Engineer: The target is a HicA family toxin from a type II toxin-antitoxin system of Micrococcales: MVRAVPHRTVIAFLHHRGWWLDRVRGSHEVWRGPDGGRLVLPRHREVSPGVVRQLLRVFPDAPDGWR

The starting nanobody, numbered sequentially rather than by an antibody scheme, is: QVQLQESGGGLVQAGGSLRLSCAASGRTSSLFMMGWFRQAPGTEREFVAAIKVSSGRIYYADSVKGRFTISIDKAKNTVYLQMNSLKPEDTAVYYCAAILRESSTDFLQYWGQGTQVTVSS

Predicted structure:
């Protein structure tokens, strides 16, 4: 079962994978990766299970605690 | 609490070279990664190159591999981008960026003000 993850934890994970915050658009953050990737991340205290599930598709090796 | 100062931009003929520098000052003991992005008019900002400070691991965008080289002088907290074999499509504002790691989950990100690189044919 995929769990909600604190926003600060997702940010740390993205930075460790070489992803950078490009800009904030209202309630959303636009992130860019070194391979040209692009992610949109809602700015809530916790990242919802739906969004975490999408992140797990991009990063299959994400922490076990996200599942 | 970190300031980034880019330098080295300018006008150069196609096939030429430029070296960009970005010095980080302030509270630099927690520097995690430094890198370069660029933005041409009417486009999204794009990744160019980055280096992890502690490990020296380097990342390049495919469009610059073999032509650009990133390096770091840790003693000066300065990252360099050596740009060779420049093409008109490399014309952009080049932004320095830095990530600081203040704890296992606390990261801060900073952007420089940008330096213009113009490559004429």
């Amino acid at each position: 079962m995929v769990r909600a993850v604190p926003h600060r934890t997702v940010i740390a994970f993205l930075h460790h994978r070489g992803w950078w915050l490009d800009r904030v658009r209202g309630s959303h953050e636009v992130w860019r990766g070194p391979d040209g990737g692009r992610l949109v991340l809602p700015r809530h205290r916790e990242v919802s299970p739906g969004v975490v599930r999408q992140l797990l598709r991009v990063f299959p090796d994400a922490p076990d605690g996200w599942r | 609490q970190v300031q980034l100062q880019e330098s080295g931009g300018g006008l150069v003929q196609a096939g030429g070279s430029l070296r960009l520098s970005c010095a980080a000052s302030g509270r630099t003991s927690s520097l995690f990664m430094m890198g370069w992005f660029r933005q041409a008019p009417g486009t999204e900002r794009e990744f160019v190159a980055a280096i992890k400070v502690s490990s020296g691991r380097i990342y390049y965008a495919d469009s610059v591999k073999g032509r650009f080289t990133i390096s770091i002088d840790k003693a000066k907290n300065t990252v360099y981008l050596q740009m060779n074999s420049l093409k008109p499509e490399d014309t952009a504002v080049y932004y320095c960026a830095a990530i600081l790691r203040e704890s296992s989950t606390d990261f801060l990100q900073y952007w420089g003000q940008g330096t213009q690189v113009t490559v004429s044919s």

How does it sit?

Analyst: All structures and outcomes here are computed, not measured. The nanobody covers a target helix and the neighboring strands. Binder M33, F37, A97, I99 and Q109 surround target W20, while F32 and F107 lie against the helix at target H15 and H16. In the binder framework, E44 forms salt bridges with target R32 and R38, and R45 with target D22.

Engineer: What do A97->S, D106->N and Q109->S in CDR3 do?

Analyst: They are predicted to weaken binding, so the starting design remains the parent. There, A97 and Q109 touch target W20, and Q109 hydrogen-bonds to the target L21 backbone. The variant has no reliable pose, so its contacts are unknown.

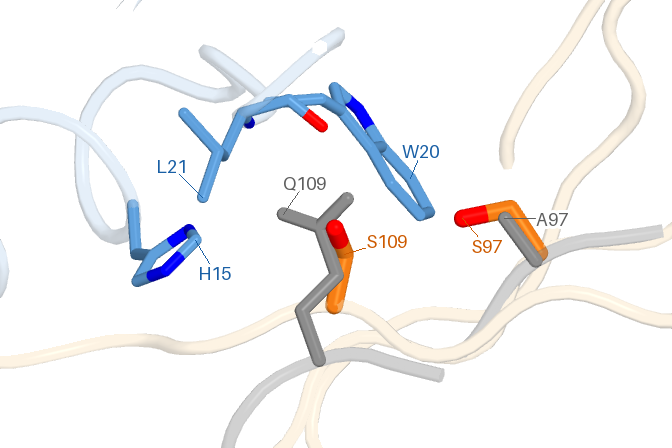
Q109->S and A97->S overlaid on the parent's pose near target H15, W20 and L21, with old side chains gray, new ones orange and target residues blue. Dashes in these pictures mark polar contacts in a single prediction; only those that persist from model to model count as bonds in the text.

Engineer: And I99->V in CDR3?

Analyst: Predicted binding is stronger, and this becomes the parent. Valine rests against target H15 and W20 as isoleucine does. Being one carbon smaller, it may fit between the rings more comfortably.

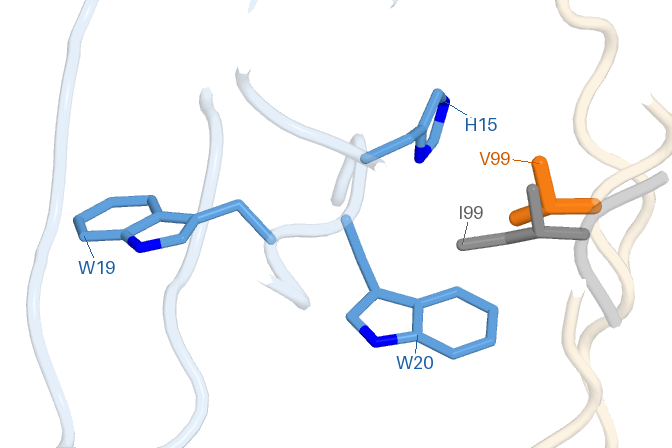
I99->V beside target H15, W19 and W20.

Engineer: What about S30->R and M33->K in CDR1, with S54->L in CDR2?

Analyst: The set is predicted to improve binding and is carried forward. Methionine lies against target G18 and W20. Lysine lies along H15 and W20 and adds hydrogen bonds to H15 and to the backbones of H15 and W19. Binder positions 30 and 54 make no lasting contact, so K33 is the likeliest contributor, though it is not isolated.

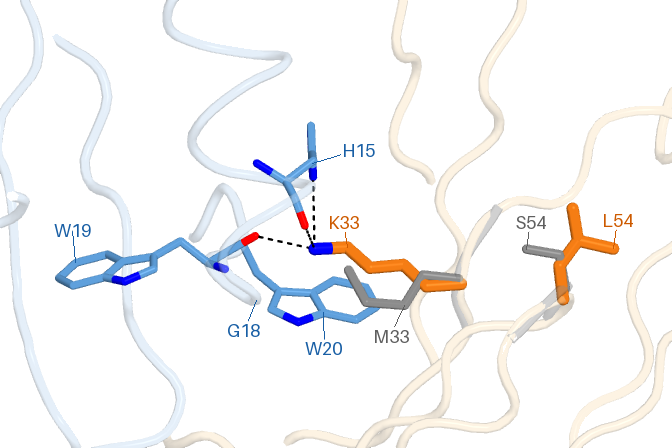
M33->K and S54->L with target H15, G18, W19 and W20.

Engineer: And A50->G in CDR2, with R101->Q, S103->G and S104->P in CDR3?

Analyst: Together they are computed to be favorable, giving a new parent. Position 50 eases away from target W20, while the others contact little before or after. Elsewhere, binder F37, Y59 and T105 gain contacts with target R32, G18 and A12, respectively, suggesting that the interface resettles.

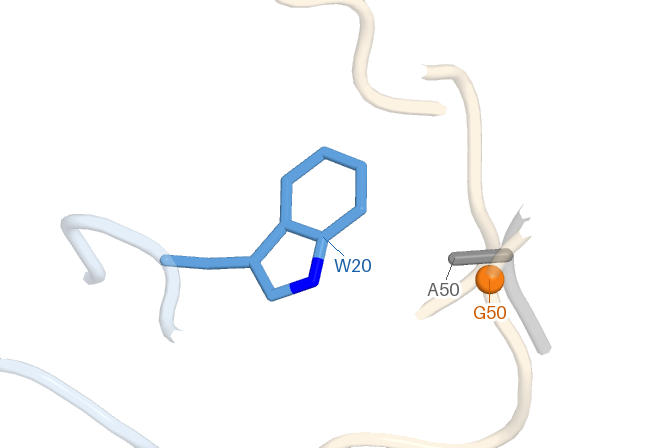
A50->G beside target W20.

Engineer: What does F32->L in CDR1 do?

Analyst: Predicted binding is much weaker, so F32 stays. Its ring covers target H15 and H16, which leucine only grazes, and binder T105 loses target A12. The histidines appear to suit a broad aromatic face.

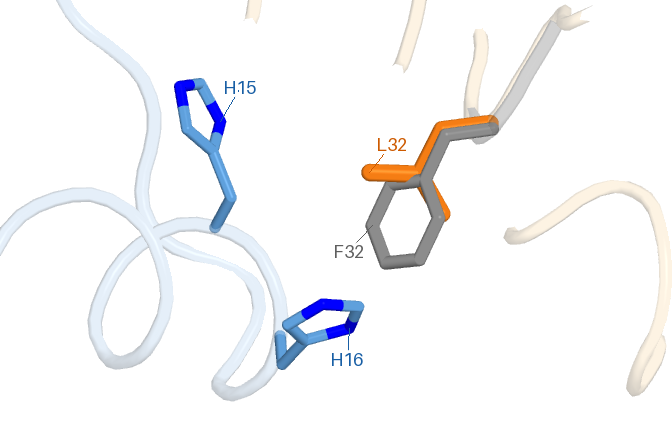
F32->L beside target H15 and H16.

Engineer: How about K52->L, L54->R, Q101->R and T105->D?

Analyst: They are predicted to impair binding severely and are dropped. Position 52 loses its hydrogen bond to the target H16 backbone, and position 105 keeps target R8 but loses A12. Aspartate may suit that small nonpolar patch poorly, but the blame cannot be assigned.

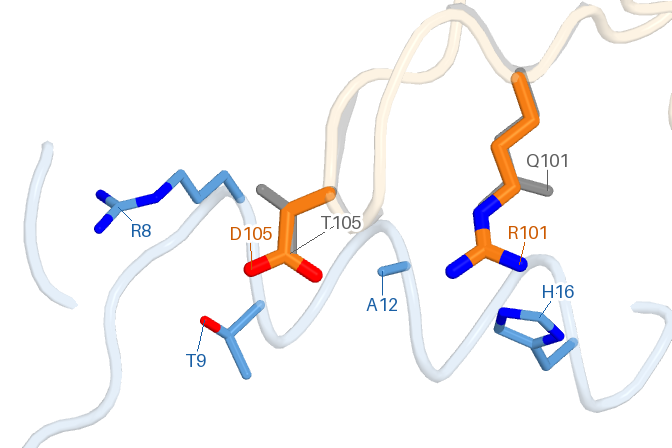
T105->D and Q101->R with target R8, T9, A12 and H16.

Engineer: And G50->A, R57->K, E102->L and P104->S?

Analyst: Predicted binding is about the same, and the parent stays. Alanine restores packing against target W20, while binder F37 loses target R32. Two earlier substitutions are reversed here, so neither G50 nor P104 looks essential in this combination.

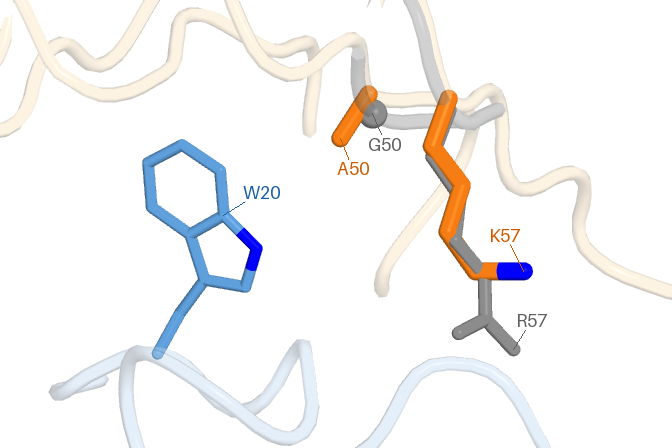
G50->A and R57->K with target W20.

Engineer: What about A97->K, T105->Y and Q109->K, all in CDR3?

Analyst: The variant is computed to be highly unfavorable and is discarded. The parent's residues meet target W20, R8 and A12, and L21, respectively, but no dependable pose shows their replacements. A long, charged lysine may fit badly in alanine's place beside W20.

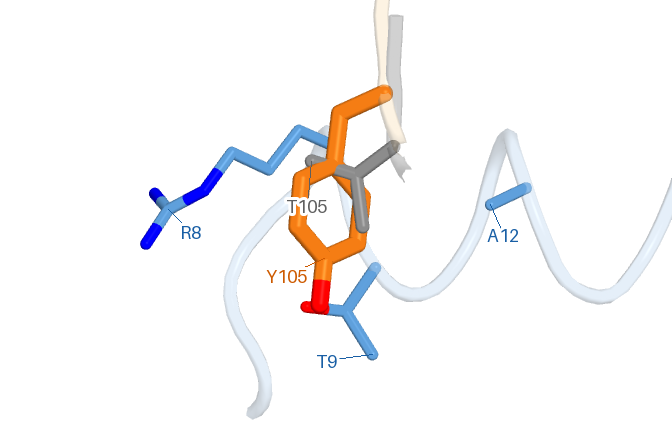
T105->Y near target R8, T9 and A12.

Engineer: And K52->M alone, in CDR2?

Analyst: Predicted binding is essentially unchanged, so K52 stays. Methionine trades the hydrogen bond to the target H16 backbone for packing against that residue, so the bond seems replaceable.

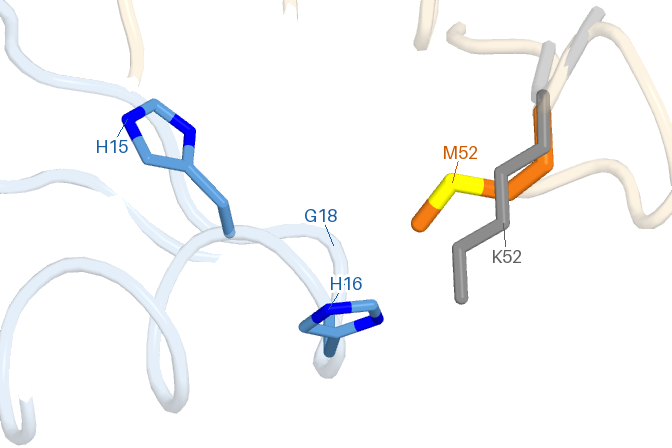
K52->M near target H15, H16 and G18.

Engineer: What does F107->S in CDR3 do?

Analyst: It is predicted to weaken binding greatly and is not kept. Phenylalanine spans target A12, H15 and H16, whereas serine merely brushes the helix. Binder T105 also shifts from target A12 to T9. A small polar group probably cannot replace the ring's surface.

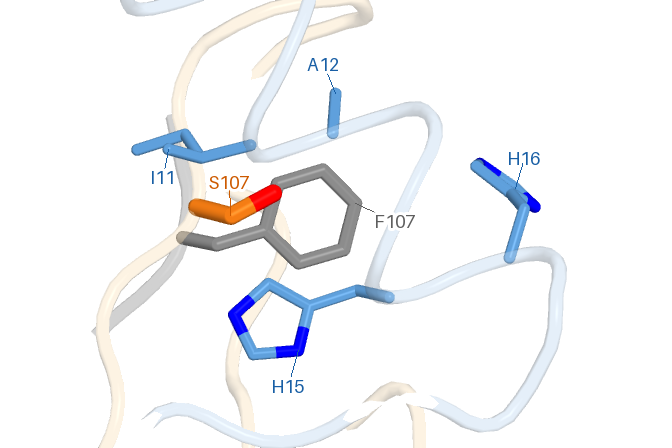
F107->S beside target I11, A12, H15 and H16.

Engineer: And M34->I, Y59->K, A97->M and F107->Y?

Analyst: Predicted binding is far weaker, and the parent stands. Y107 keeps the ring's contacts and hydrogen-bonds to target H16, while K59 gains a salt bridge to target D35. However, M97 hardly meets target W20, and binder K33 loses its W20 packing and a hydrogen bond to H15. Disturbing that center may outweigh the new polar contacts.

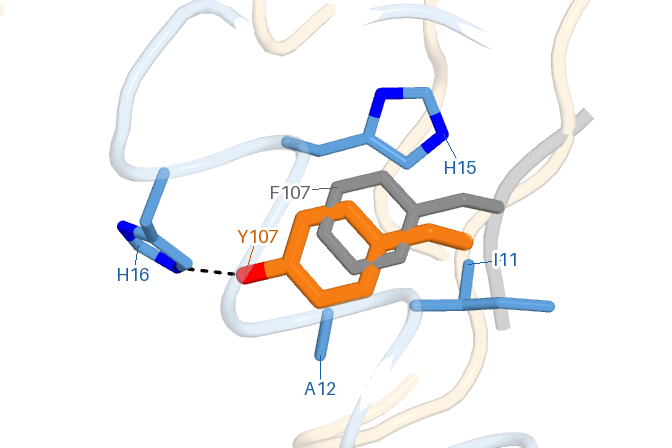
F107->Y beside target I11, A12, H15 and H16.

Engineer: How do K33->G, G50->N and A97->P fare?

Analyst: They are computed to be strongly unfavorable and are left behind. N50 reaches target W20 and the G18 backbone, and P97 still touches W20. Glycine, though, gives up all of K33's hydrogen bonds, a plausible cost, and binder E44 loses its salt bridge to target R32.

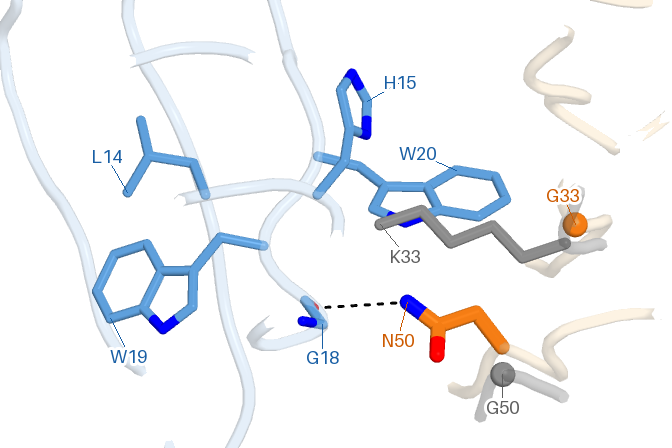
K33->G and G50->N with target H15, G18, W19 and W20.

Engineer: What about V99->I, Q101->R and P104->V?

Analyst: This set is predicted to impair binding sharply, so the parent holds. All three positions keep similar contacts, and only the packing of binder F37 against target R32 disappears. The direction agrees with the earlier preference for V99, but the contacts do not explain the size.

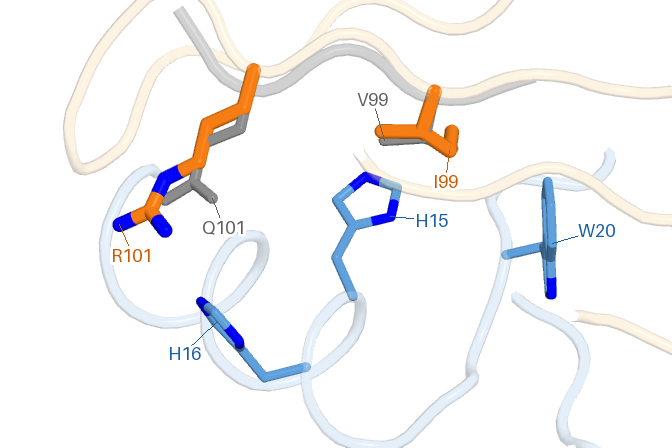
V99->I and Q101->R near target H15, H16 and W20.

Engineer: And K33->Y, Y59->I and V99->L?

Analyst: Predicted binding is much weaker, and none is kept. In the parent, K33 and V99 both meet target H15 and W20, while Y59 meets G18 and P34. Larger residues might crowd the center, but the variant cannot be placed reliably.

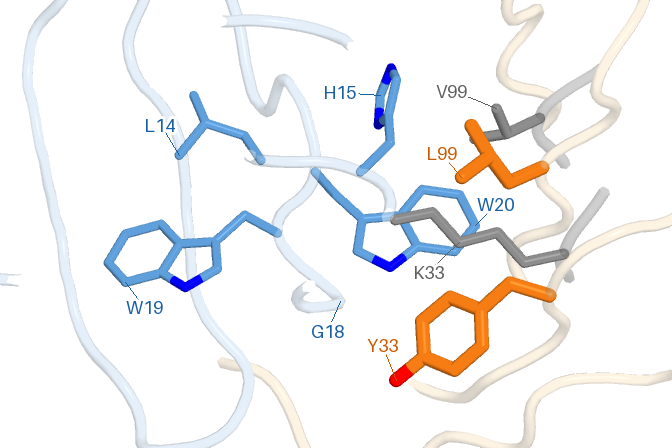
K33->Y and V99->L with target H15, G18, W19 and W20.

Engineer: What of F32->Y, K33->T, K52->S and F107->R?

Analyst: They are predicted to weaken binding greatly and are rejected. All four parent residues contact target H15 or H16, so much of the hold on the helix changes at once. No trustworthy pose emerges to separate the effects.

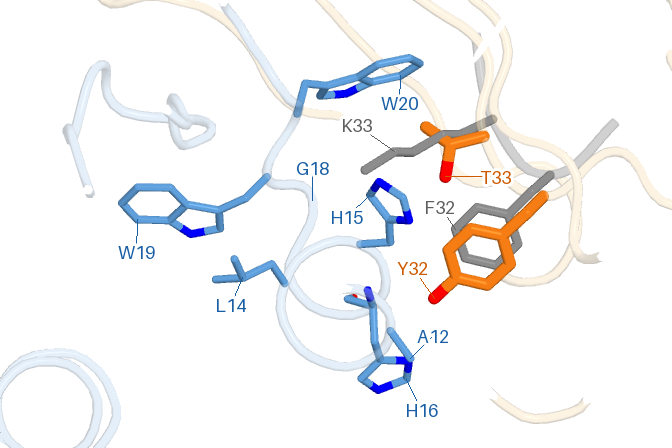
K33->T and F32->Y with target H15, H16, W19 and W20.

Engineer: And Y59->D, A98->F and T105->V?

Analyst: The computed effect is neutral, leaving the parent in place. Valine keeps threonine's contacts with target R8 and A12, suggesting that the hydroxyl is dispensable. D59 retains target P34 but loses G18, and F98 makes no consistent contact.

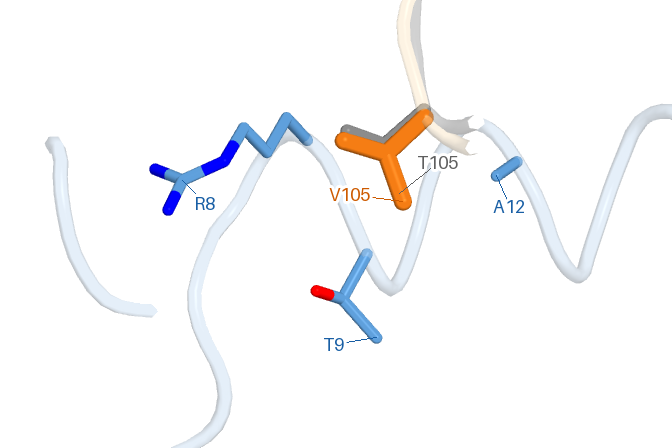
T105->V near target R8, T9 and A12.

Engineer: What about A98->L alone, in CDR3?

Analyst: Predicted binding hardly changes, and A98 stays. Either side chain only skims target W20, so this position probably contributes little to the interface.

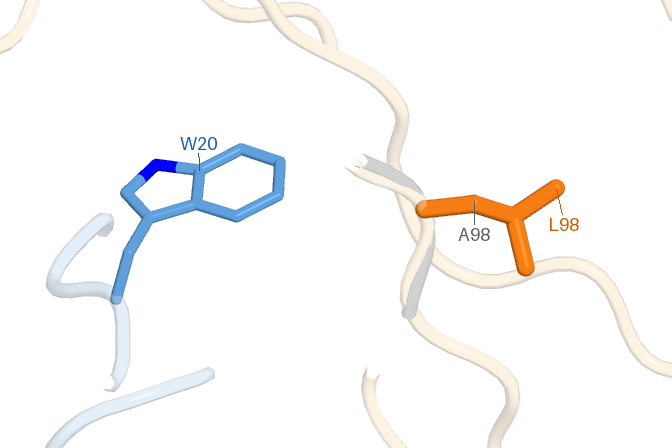
A98->L near target W20.

Engineer: And G35->I, G50->K and K52->R?

Analyst: The combination is computed to be very unfavorable and is set aside. Both parent glycines lightly touch target W20, and K52 bonds to the H16 backbone. Bulky replacements may leave the tryptophan too little room, although there is no credible pose to confirm it.

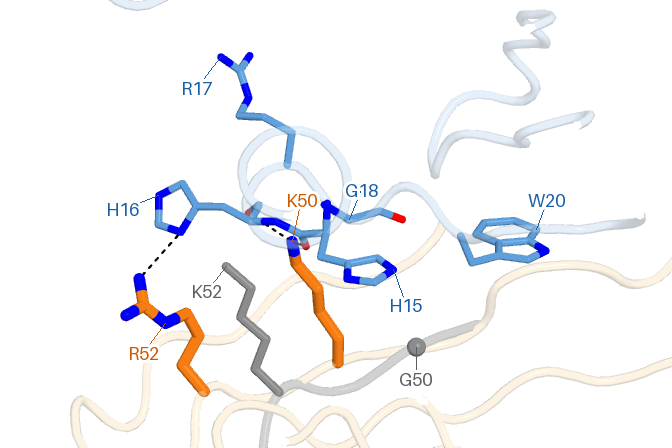
K52->R and G50->K with target H15, H16, R17, G18 and W20.

Engineer: What does D106->R in CDR3 do?

Analyst: It is predicted to impair binding, so D106 stays. Neither residue has a stable target contact, so contacts offer no explanation. An effect on loop shape or overall charge is possible.

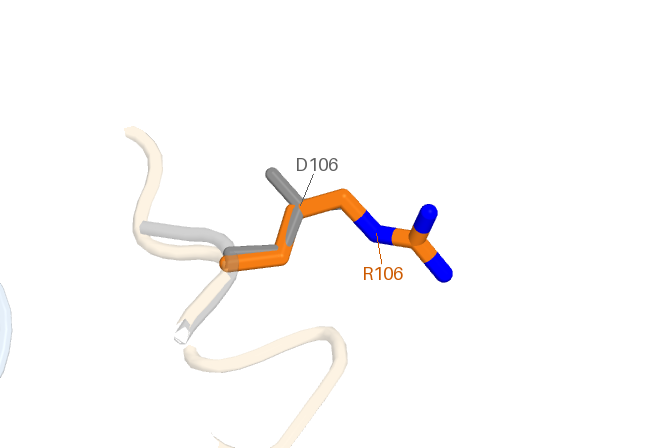
D106->R, with no target residue close enough to be drawn.

Engineer: Which design is best overall?

Analyst: The parent carrying S30->R, M33->K, A50->G, S54->L, I99->V, R101->Q, S103->G and S104->P, whose predicted binding is far stronger than the starting design's: QVQLQESGGGLVQAGGSLRLSCAASGRTSRLFKMGWFRQAPGTEREFVAGIKVLSGRIYYADSVKGRFTISIDKAKNTVYLQMNSLKPEDTAVYYCAAVLQEGPTDFLQYWGQGTQVTVSS

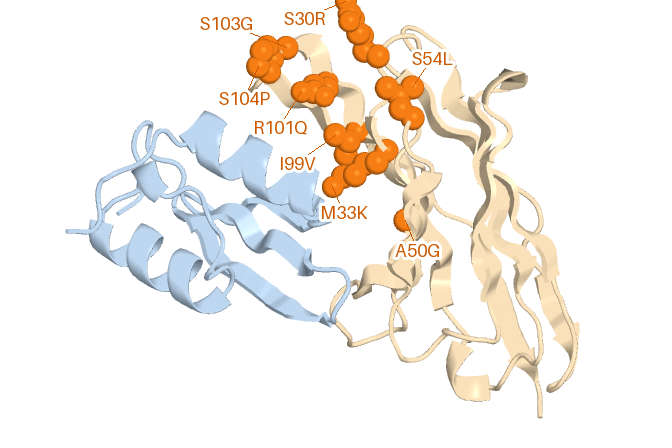
The final complex, with the target pale blue, the binder pale orange and side chains that differ from the start as orange spheres.

Engineer: So what does this target want from a binder?

Analyst: The predictions favor a close fit around target H15, H16 and W20. On the binder, that means aromatic rings at 32 and 107, a compact valine at 99 and, judging from combined substitutions, a hydrogen-bonding lysine at 33 and small residues at 35, 50 and 97. Binder E44 and R45 pair with charges on the target's strands, and Q109 bonds to its backbone, though their individual worth is untested. Binder positions 52, 59, 98 and 105 tolerate some changes.

The predictions argue against removing either ring, placing arginine at binder position 106 and, less directly, crowding target W20 or trading K33's contacts for polar contacts elsewhere.